One asparagine stands out at this site on our target, a TIGR01244 family phosphatase from Betaproteobacteria. It sits in a loop, where the first helix of an 87-residue minibinder meets it with a cluster of hydrogen bonds.

The target sequence: MTIQITKLSDDFSTAPQISVEDIAEIAQLGFKAIINNRPDNEGGGDQPTSSQLKAVAEALGLTYNHIPVIPNNIQVEQVATFATAYAVAPKPVLGFCRTGNRAGSIFKLAQVGK

The starting binder: SEQERIEQALKFFRESMQTYFNYALQSFEKGEPNPEEKAEEVARYAKEFYEGQPDDPKIRDRRKEIYLEEKAEYKRRLKEIKARLKQ

Predicted structure:
């Protein structure tokens, strides 16, 4: 299965919700880090938990950060956490949430004032 | 259905406008350095998101209405926040 990836910069791309099976493809595409912006249990029983995704990502050598945010309510503190995680992450980085939109928004918000 | 698709697209778009405008207000509410400049930059991101939407004649007029509604609400709330900070 081919995941839908949207490139926002040389080093940052977004995707909608990924599965544990998608992570091998993400690694094969050359991504070195995953940032998950989706709260656990948002999509019901078929949404993998952050801990499930983290375990597989790290087993494949990817770094993994979970920075959950609510649609229309991204906070300054969450943007600061994202900015730190992105700065130290090996590149390129894949961010995801339900649709990819929150991951793209928080990435753009992390650019404010820079 | 086509109507459900349109409703979800409009809900998604309104949430996106709120993401940027609500964040812009936090520059003032939370005492960020250079809050005017930060809020203006974030408001530009809202405008860029609106302008970058695919052209869909069944949706575009409602998107424009939503953008203008959310921008007007942002300006109203910003004025109220600035007034409170002067007290």
């Amino acid at each position: 299965m081919t995941i839908q990836i949207t490139k926002l910069s040389d080093d940052f791309s977004t995707a909608p919700q990924i599965s544990v099976e998608d992570i091998a493809e993400i690694a094969q595409l050359g991504f070195k880090a995953i940032i998950n912006n989706r709260p656990d249990n948002e999509g019901g029983g078929d949404q993998p938990t952050s801990s499930q995704l983290k375990a597989v990502a790290e087993a494949l050598g990817l770094t993994y950060n979970h920075i959950p945010v609510i649609p229309n309510n991204i906070q300054v503190e969450q943007v600061a956490t994202f900015a730190t995680a992105y700065a130290v992450a090996p590149k390129p980085v894949l961010g995801f949430c339900r649709t990819g939109n929150r991951a793209g928004s928080i990435f753009k918000l992390a650019q404010v004032g820079k | 259905s086509e109507q459900e698709r349109i409703e979800q697209a409009l809900k998604f778009f309104r949430e996106s406008m709120q993401t940027y405008f609500n964040y812009a207000l936090q520059s003032f509410e939370k005492g960020e350095p250079n809050p005017e400049e930060k809020a203006e930059e974030v408001a530009r991101y809202a405008k860029e998101f609106y302008e970058g939407q695919p052209d869909d004649p069944k949706i575009r007029d409602r998107r424009k209405e939503i953008y203008l509604e959310e921008k007007a609400e942002y300006k109203r709330r910003l004025k109220e926040i600035k007034a409170r900070l002067k007290q």

Every structure and every effect on binding here is a computer prediction, with nothing measured.

That asparagine is the target's Asn72. Binder helix 1 follows its loop to Val76 and Glu77, and also meets Asn101, Ser105 and Leu109 on a target helix. Binder helix 2 lies against the target's Lys108, Leu109 and Val112. Each variant makes a replacement in the working design, the best so far, and is compared with it.

## Variant 1: Glu48→Arg

We begin in helix 2 with Glu48→Arg, and computed binding goes down sharply. The glutamate forms a salt bridge with the target's Lys108, whereas the arginine variant has no reliable placement on the target. Reversing the charge probably turns an attraction into a repulsion.

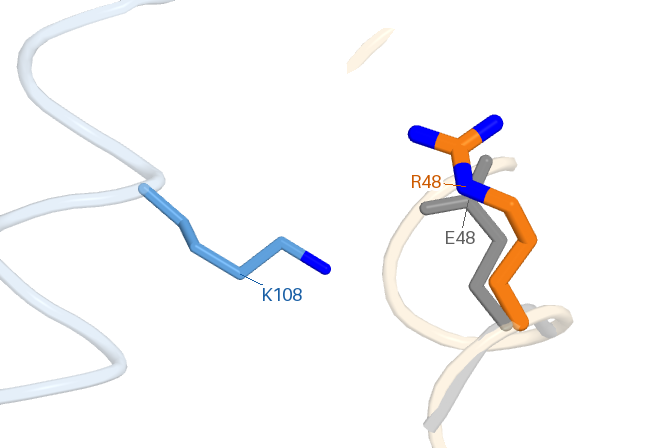
Glu48→Arg laid onto the earlier pose, with the old side chain gray, the new one orange and target Lys108 blue. Dashes in these pictures mark polar contacts in a single prediction; the text follows the consensus of the predictions, so the two can differ.

## Variant 2: Val42→Ile

Val42→Ile, also in helix 2, scores far below the working design. Valine rests against the target's Leu109 and Val112, and with isoleucine the modelled complex becomes uncertain. Both side chains are branched and hydrophobic, so the likely difficulty is finding room for the extra carbon.

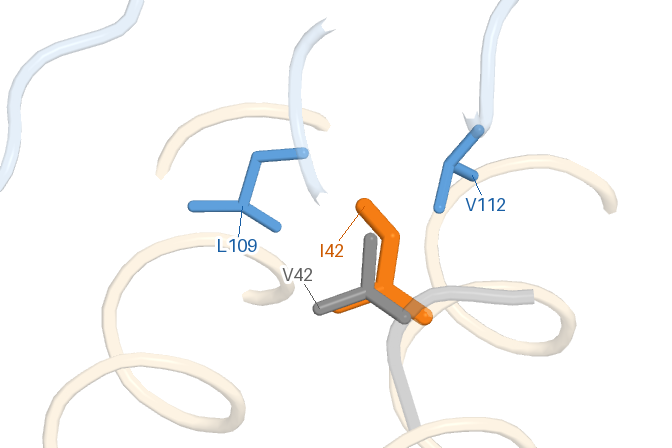
Val42→Ile beside target Leu109 and Val112.

## Variant 3: Tyr23→Trp

With Tyr23→Trp in helix 1, predicted binding is greatly reduced. Tyrosine nestles among the target's Gln75, Val76, Val79 and Leu109, a largely nonpolar surface suited to an aromatic ring. Tryptophan yields no convincing bound arrangement, perhaps because its double ring is too broad.

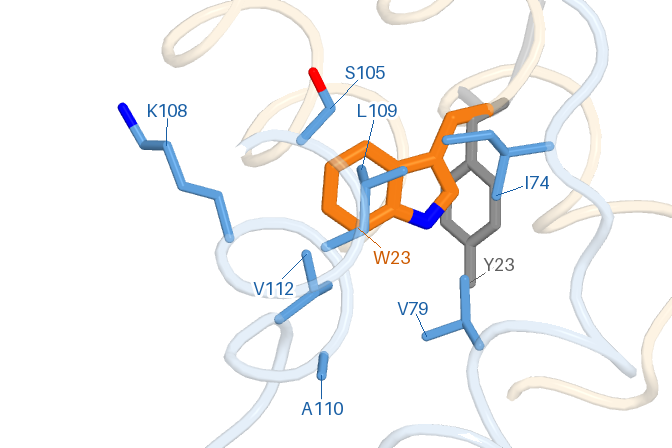
Tyr23→Trp overlaid on the earlier pose, with target residues including Ile74, Val79 and Leu109.

## Variant 4: Ser16→Tyr

Ser16→Tyr comes out far behind in the prediction. This small helix 1 serine hydrogen-bonds to the target's Asn101, and the variant cannot be placed with confidence. Tyrosine also has a hydroxyl, but carries it beyond a bulky ring, presumably overshooting the partner.

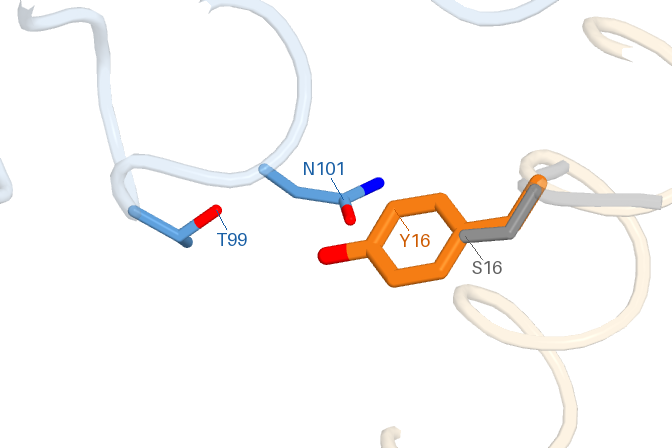
Ser16→Tyr on the earlier pose, near target Thr99 and Asn101.

## Variant 5: Gln18→Arg

Computed binding goes down steeply with Gln18→Arg in helix 1. Glutamine lies against the target's Asn72 and hydrogen-bonds to it, while arginine leaves the binding geometry unresolved. An amide can both donate and accept hydrogen bonds, and a longer, charged donor may be a poor substitute.

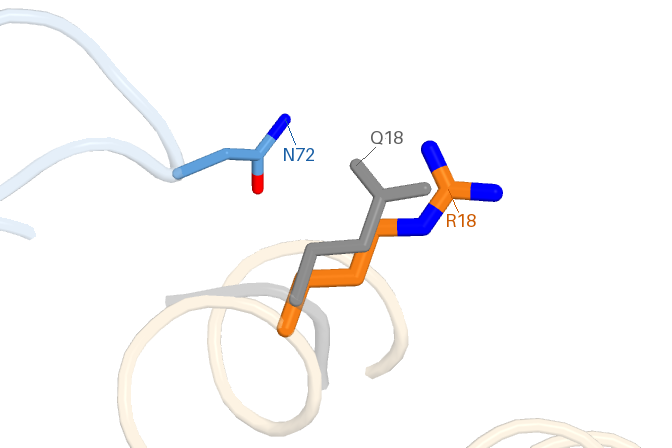
Gln18→Arg next to target Asn72.

## Variant 6: Tyr20→Ser

Tyr20→Ser, again in helix 1, scores below the working design by a wide margin. Tyrosine hydrogen-bonds to the target's Ser105 and presses against both Ser105 and Leu109. No dependable complex emerges with serine, which is probably too short to do either job.

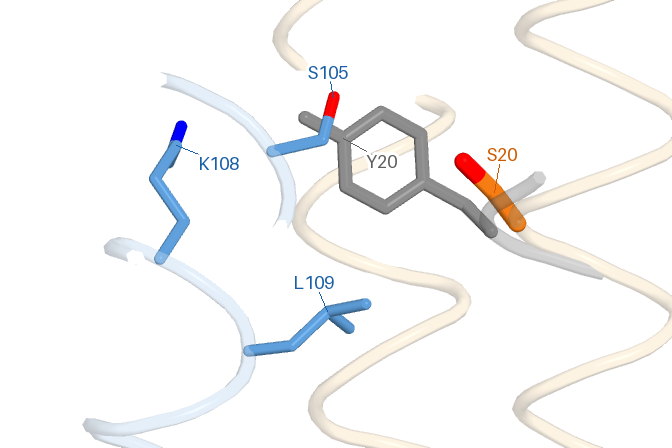
Tyr20→Ser superimposed on the earlier pose, with target Ser105, Lys108 and Leu109.

## Variant 7: Tyr45→His

Back in helix 2, Tyr45→His leaves predicted binding much reduced. Tyrosine leans on the target's Lys108 and Val112, but with histidine the binder's position is in doubt. The smaller, more polar ring may be ill suited to a valine and the hydrocarbon stem of a lysine.

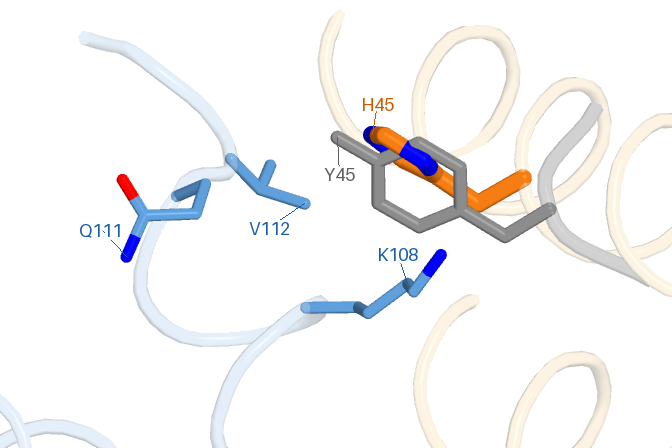
Tyr45→His with target Lys108, Gln111 and Val112.

## Variant 8: Glu15→Gln

The prediction puts Glu15→Gln, in helix 1, far behind. Old and new side chains alike only graze the target's Pro71 and Asn72, so the contacts do not explain this. The lost negative charge may matter, although no salt bridge is seen here.

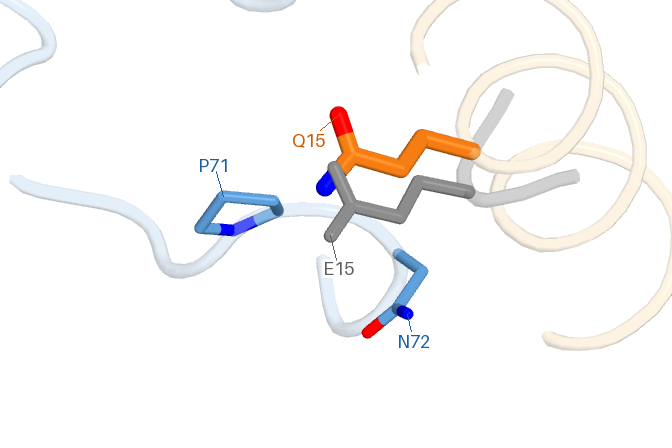
Glu15→Gln near target Pro71 and Asn72.

## Variant 9: Phe12→Asn

With Phe12→Asn in helix 1, computed binding goes a long way down. The phenyl ring lies against the target's Asn101, and the asparagine variant has no well-defined bound position. A small neutral amide plausibly gives up that packing and supplies nothing in return.

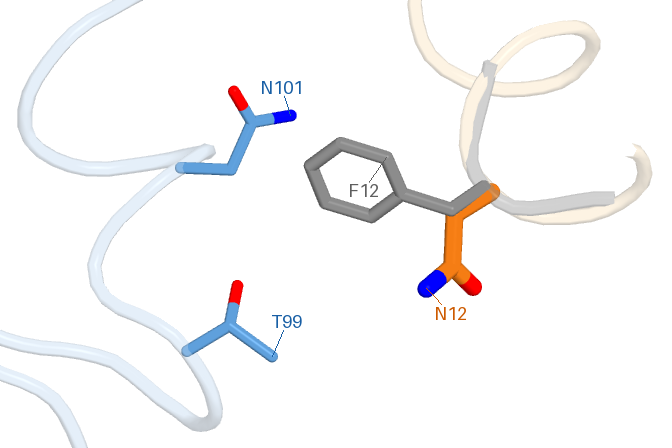
Phe12→Asn laid over the earlier pose, beside target Thr99 and Asn101.

## Variant 10: Tyr45→Leu

With Tyr45→Leu in helix 2, predicted binding is improved, and this becomes the working design. Tyrosine touches the target's Lys108 and Val112, while leucine here keeps only Lys108, so added contact is not the explanation. Taken together with histidine, the result suggests that a compact, nonpolar side chain suits the lysine's stem better than a ring bearing polar atoms.

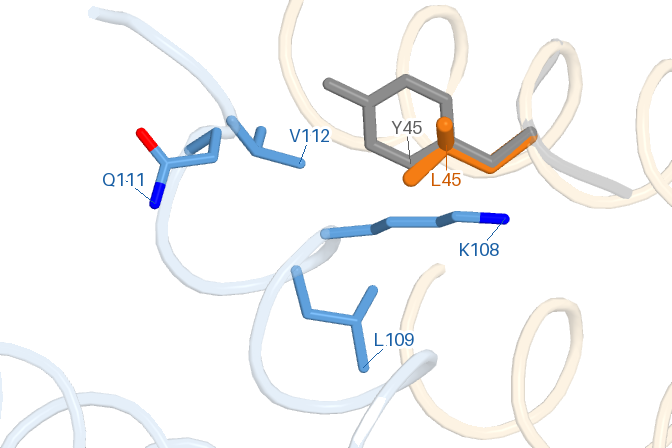
Tyr45→Leu among target Lys108, Leu109, Gln111 and Val112.

## Variant 11: Glu15→Asp

Glu15→Asp leaves predicted binding essentially unchanged, so glutamate stays in helix 1. Where glutamate brushes the target's Pro71 and Asn72, aspartate settles against Pro71. Since the two acids perform alike and glutamine fares much worse, charge seems to matter more here than length.

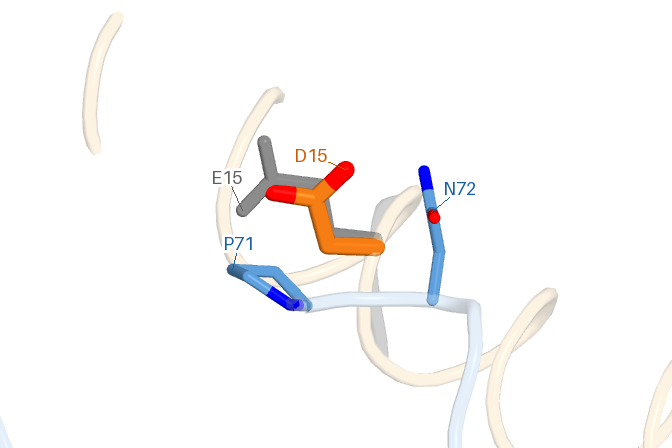
Glu15→Asp alongside target Pro71 and Asn72.

## Variant 12: Glu41→His

In helix 2, Glu41→His scores far below the working design. Glutamate lies along the target's Val112 and hydrogen-bonds to the backbone of Gly113. Histidine gives no trustworthy model of the complex, perhaps because a rigid ring cannot follow the same path to that backbone.

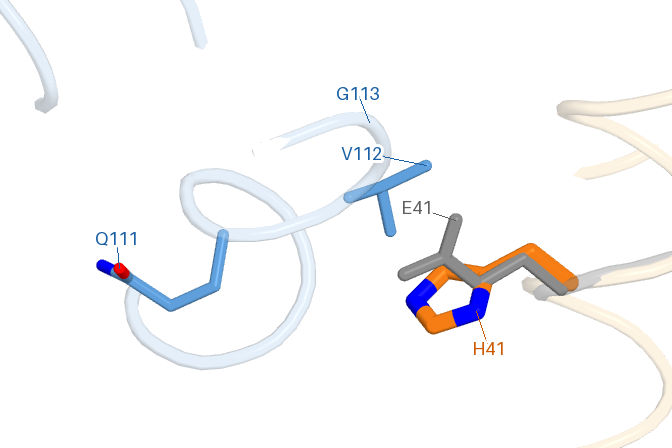
Glu41→His placed on the earlier pose, with target Gln111, Val112 and Gly113.

## Variant 13: Lys86→Ala

Lys86→Ala comes out about level in the prediction and is not carried forward. This position lies in helix 3, near the binder's end, and neither side chain makes lasting contact with the target. That probably explains why removing the charge has so little effect.

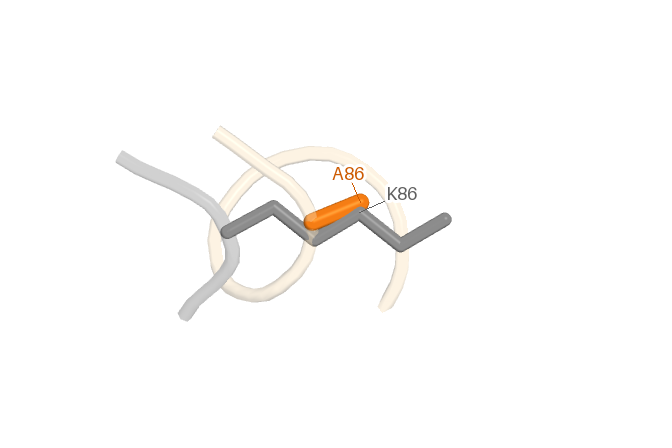
Lys86→Ala, with no target residue near enough to draw.

## Variant 14: Glu41→Asp

Computed binding goes down with Glu41→Asp, so the working design stands. Aspartate still touches the target's Val112 but loses the hydrogen bond to Gly113. Along helix 2, binder Leu45 gains contact with target Leu109, while binder Lys38 loses Val112. The charge is the same, which points to shorter reach as the cause.

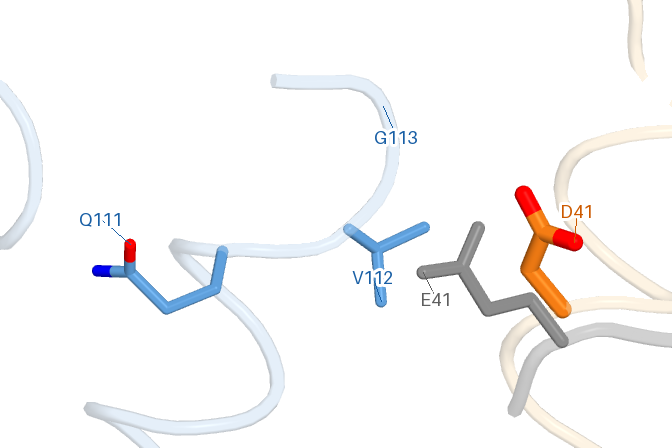
Glu41→Asp beside target Gln111, Val112 and Gly113.

## Variant 15: Phe12→Asp

Phe12→Asp in helix 1 comes out ahead in the prediction and joins Leu45 in the working design. The ring's packing against target Asn101 gives way to a salt bridge with Arg98, in a target loop. Meanwhile binder Phe49 takes up contact with Asn101, binder Glu15 settles against target Pro71, and binder Glu32 leaves target Val76. Unlike asparagine, aspartate offers a charge pair, which plausibly more than repays the loss of the ring.

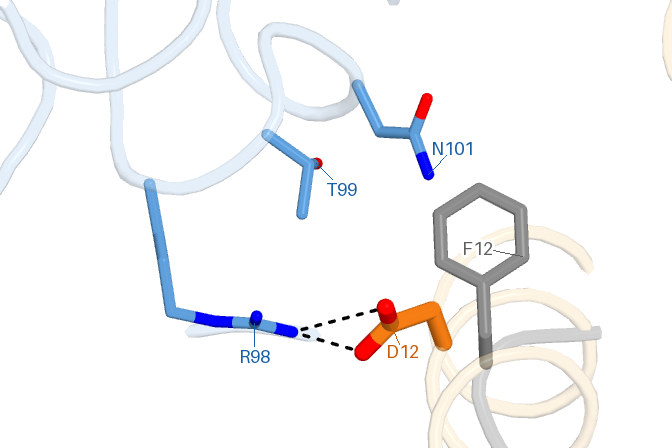
Phe12→Asp with target Arg98, Thr99 and Asn101.

## Variant 16: Phe49→Ile

Predicted binding is reduced by Phe49→Ile in helix 2, and phenylalanine stays. The ring meets the target's Asn101, whereas isoleucine meets Lys108. Binder Ser16 also loses its hydrogen bond to Asn101, and binder Glu15 and Lys38 part from target Pro71 and Val112, respectively. These scattered losses suggest that the ring helps seat both helices.

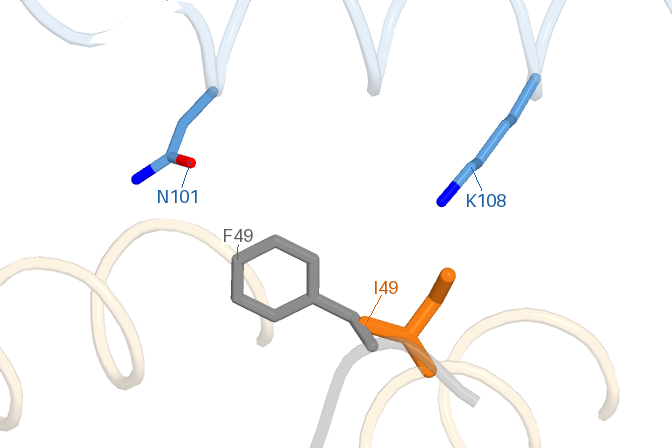
Phe49→Ile near target Asn101 and Lys108.

## Variant 17: Glu41→Gln

Glu41→Gln scores about the same as the working design, which keeps its glutamate. Glutamine preserves both the contact with target Val112 and the hydrogen bond to the Gly113 backbone. Set beside histidine and aspartate, this suggests that reach and a polar tip count here, while charge is optional.

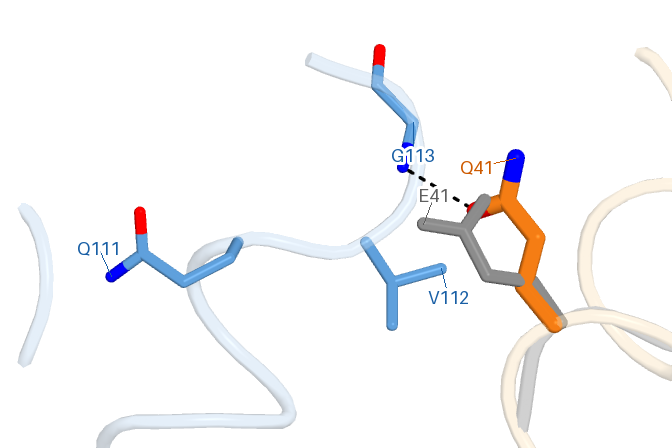
Glu41→Gln next to target Gln111, Val112 and Gly113.

## Variant 18: Asp12→Asn

With Asp12→Asn, computed binding goes down sharply, and aspartate is retained. The salt bridge to target Arg98 disappears, leaving asparagine to skim the target's Asn72 and Asn73, and binder Ser16 loses its hydrogen bond to target Asn101. Because the two side chains are nearly the same shape, aspartate's advantage most likely comes from its charge.

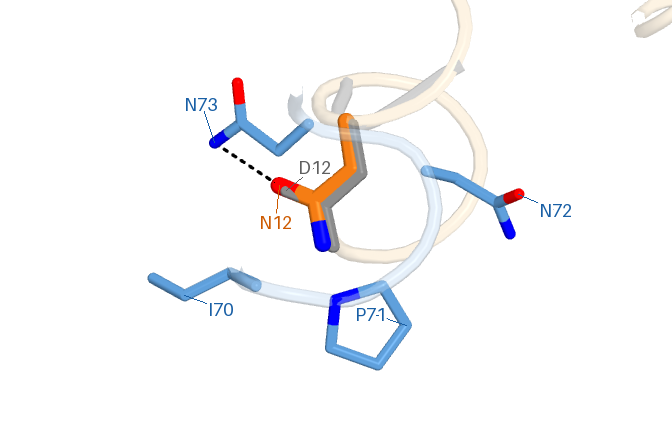
Asp12→Asn with the old binder laid onto the new pose, near target Ile70, Pro71, Asn72 and Asn73.

## What this target wants

The best design of the series carries Phe12→Asp + Tyr45→Leu, and it comes out far ahead of the start in the prediction, with a confidently modelled interface.

Its sequence: SEQERIEQALKDFRESMQTYFNYALQSFEKGEPNPEEKAEEVARLAKEFYEGQPDDPKIRDRRKEIYLEEKAEYKRRLKEIKARLKQ

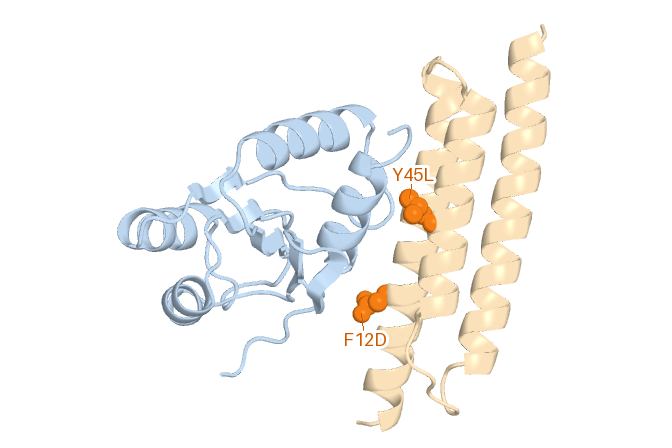
The whole final complex, with the target pale blue, the binder pale orange and the side chains from Phe12→Asp + Tyr45→Leu as orange spheres.

On binder helix 1, the predictions favor aspartate at position 12 to pair with target Arg98, an acid at 15, a small serine at 16 for target Asn101, and glutamine at 18 for target Asn72. They favor tyrosines at 20 and 23 to cover the surface around target Leu109. Binder Thr19, Asn22 and Gln26 add hydrogen bonds to the target's backbone, and binder Lys30 pairs with target Glu77, though no variant tests these.

On helix 2, they favor glutamate or glutamine at 41 to reach the target's Gly113, and valine at 42 against its Leu109 and Val112. Leucine is preferred at 45, where it touches target Lys108 and Leu109 in the final model, along with glutamate at 48 for Lys108 and phenylalanine at 49 for Asn101.

The predictions weigh against extra bulk at binder positions 16, 23 and 42, shorter side chains at 20, 41 and 49, and histidine at 41 or 45. They also disfavor arginine at 18 or 48, and neutral amides in place of the acids at 12 and 15.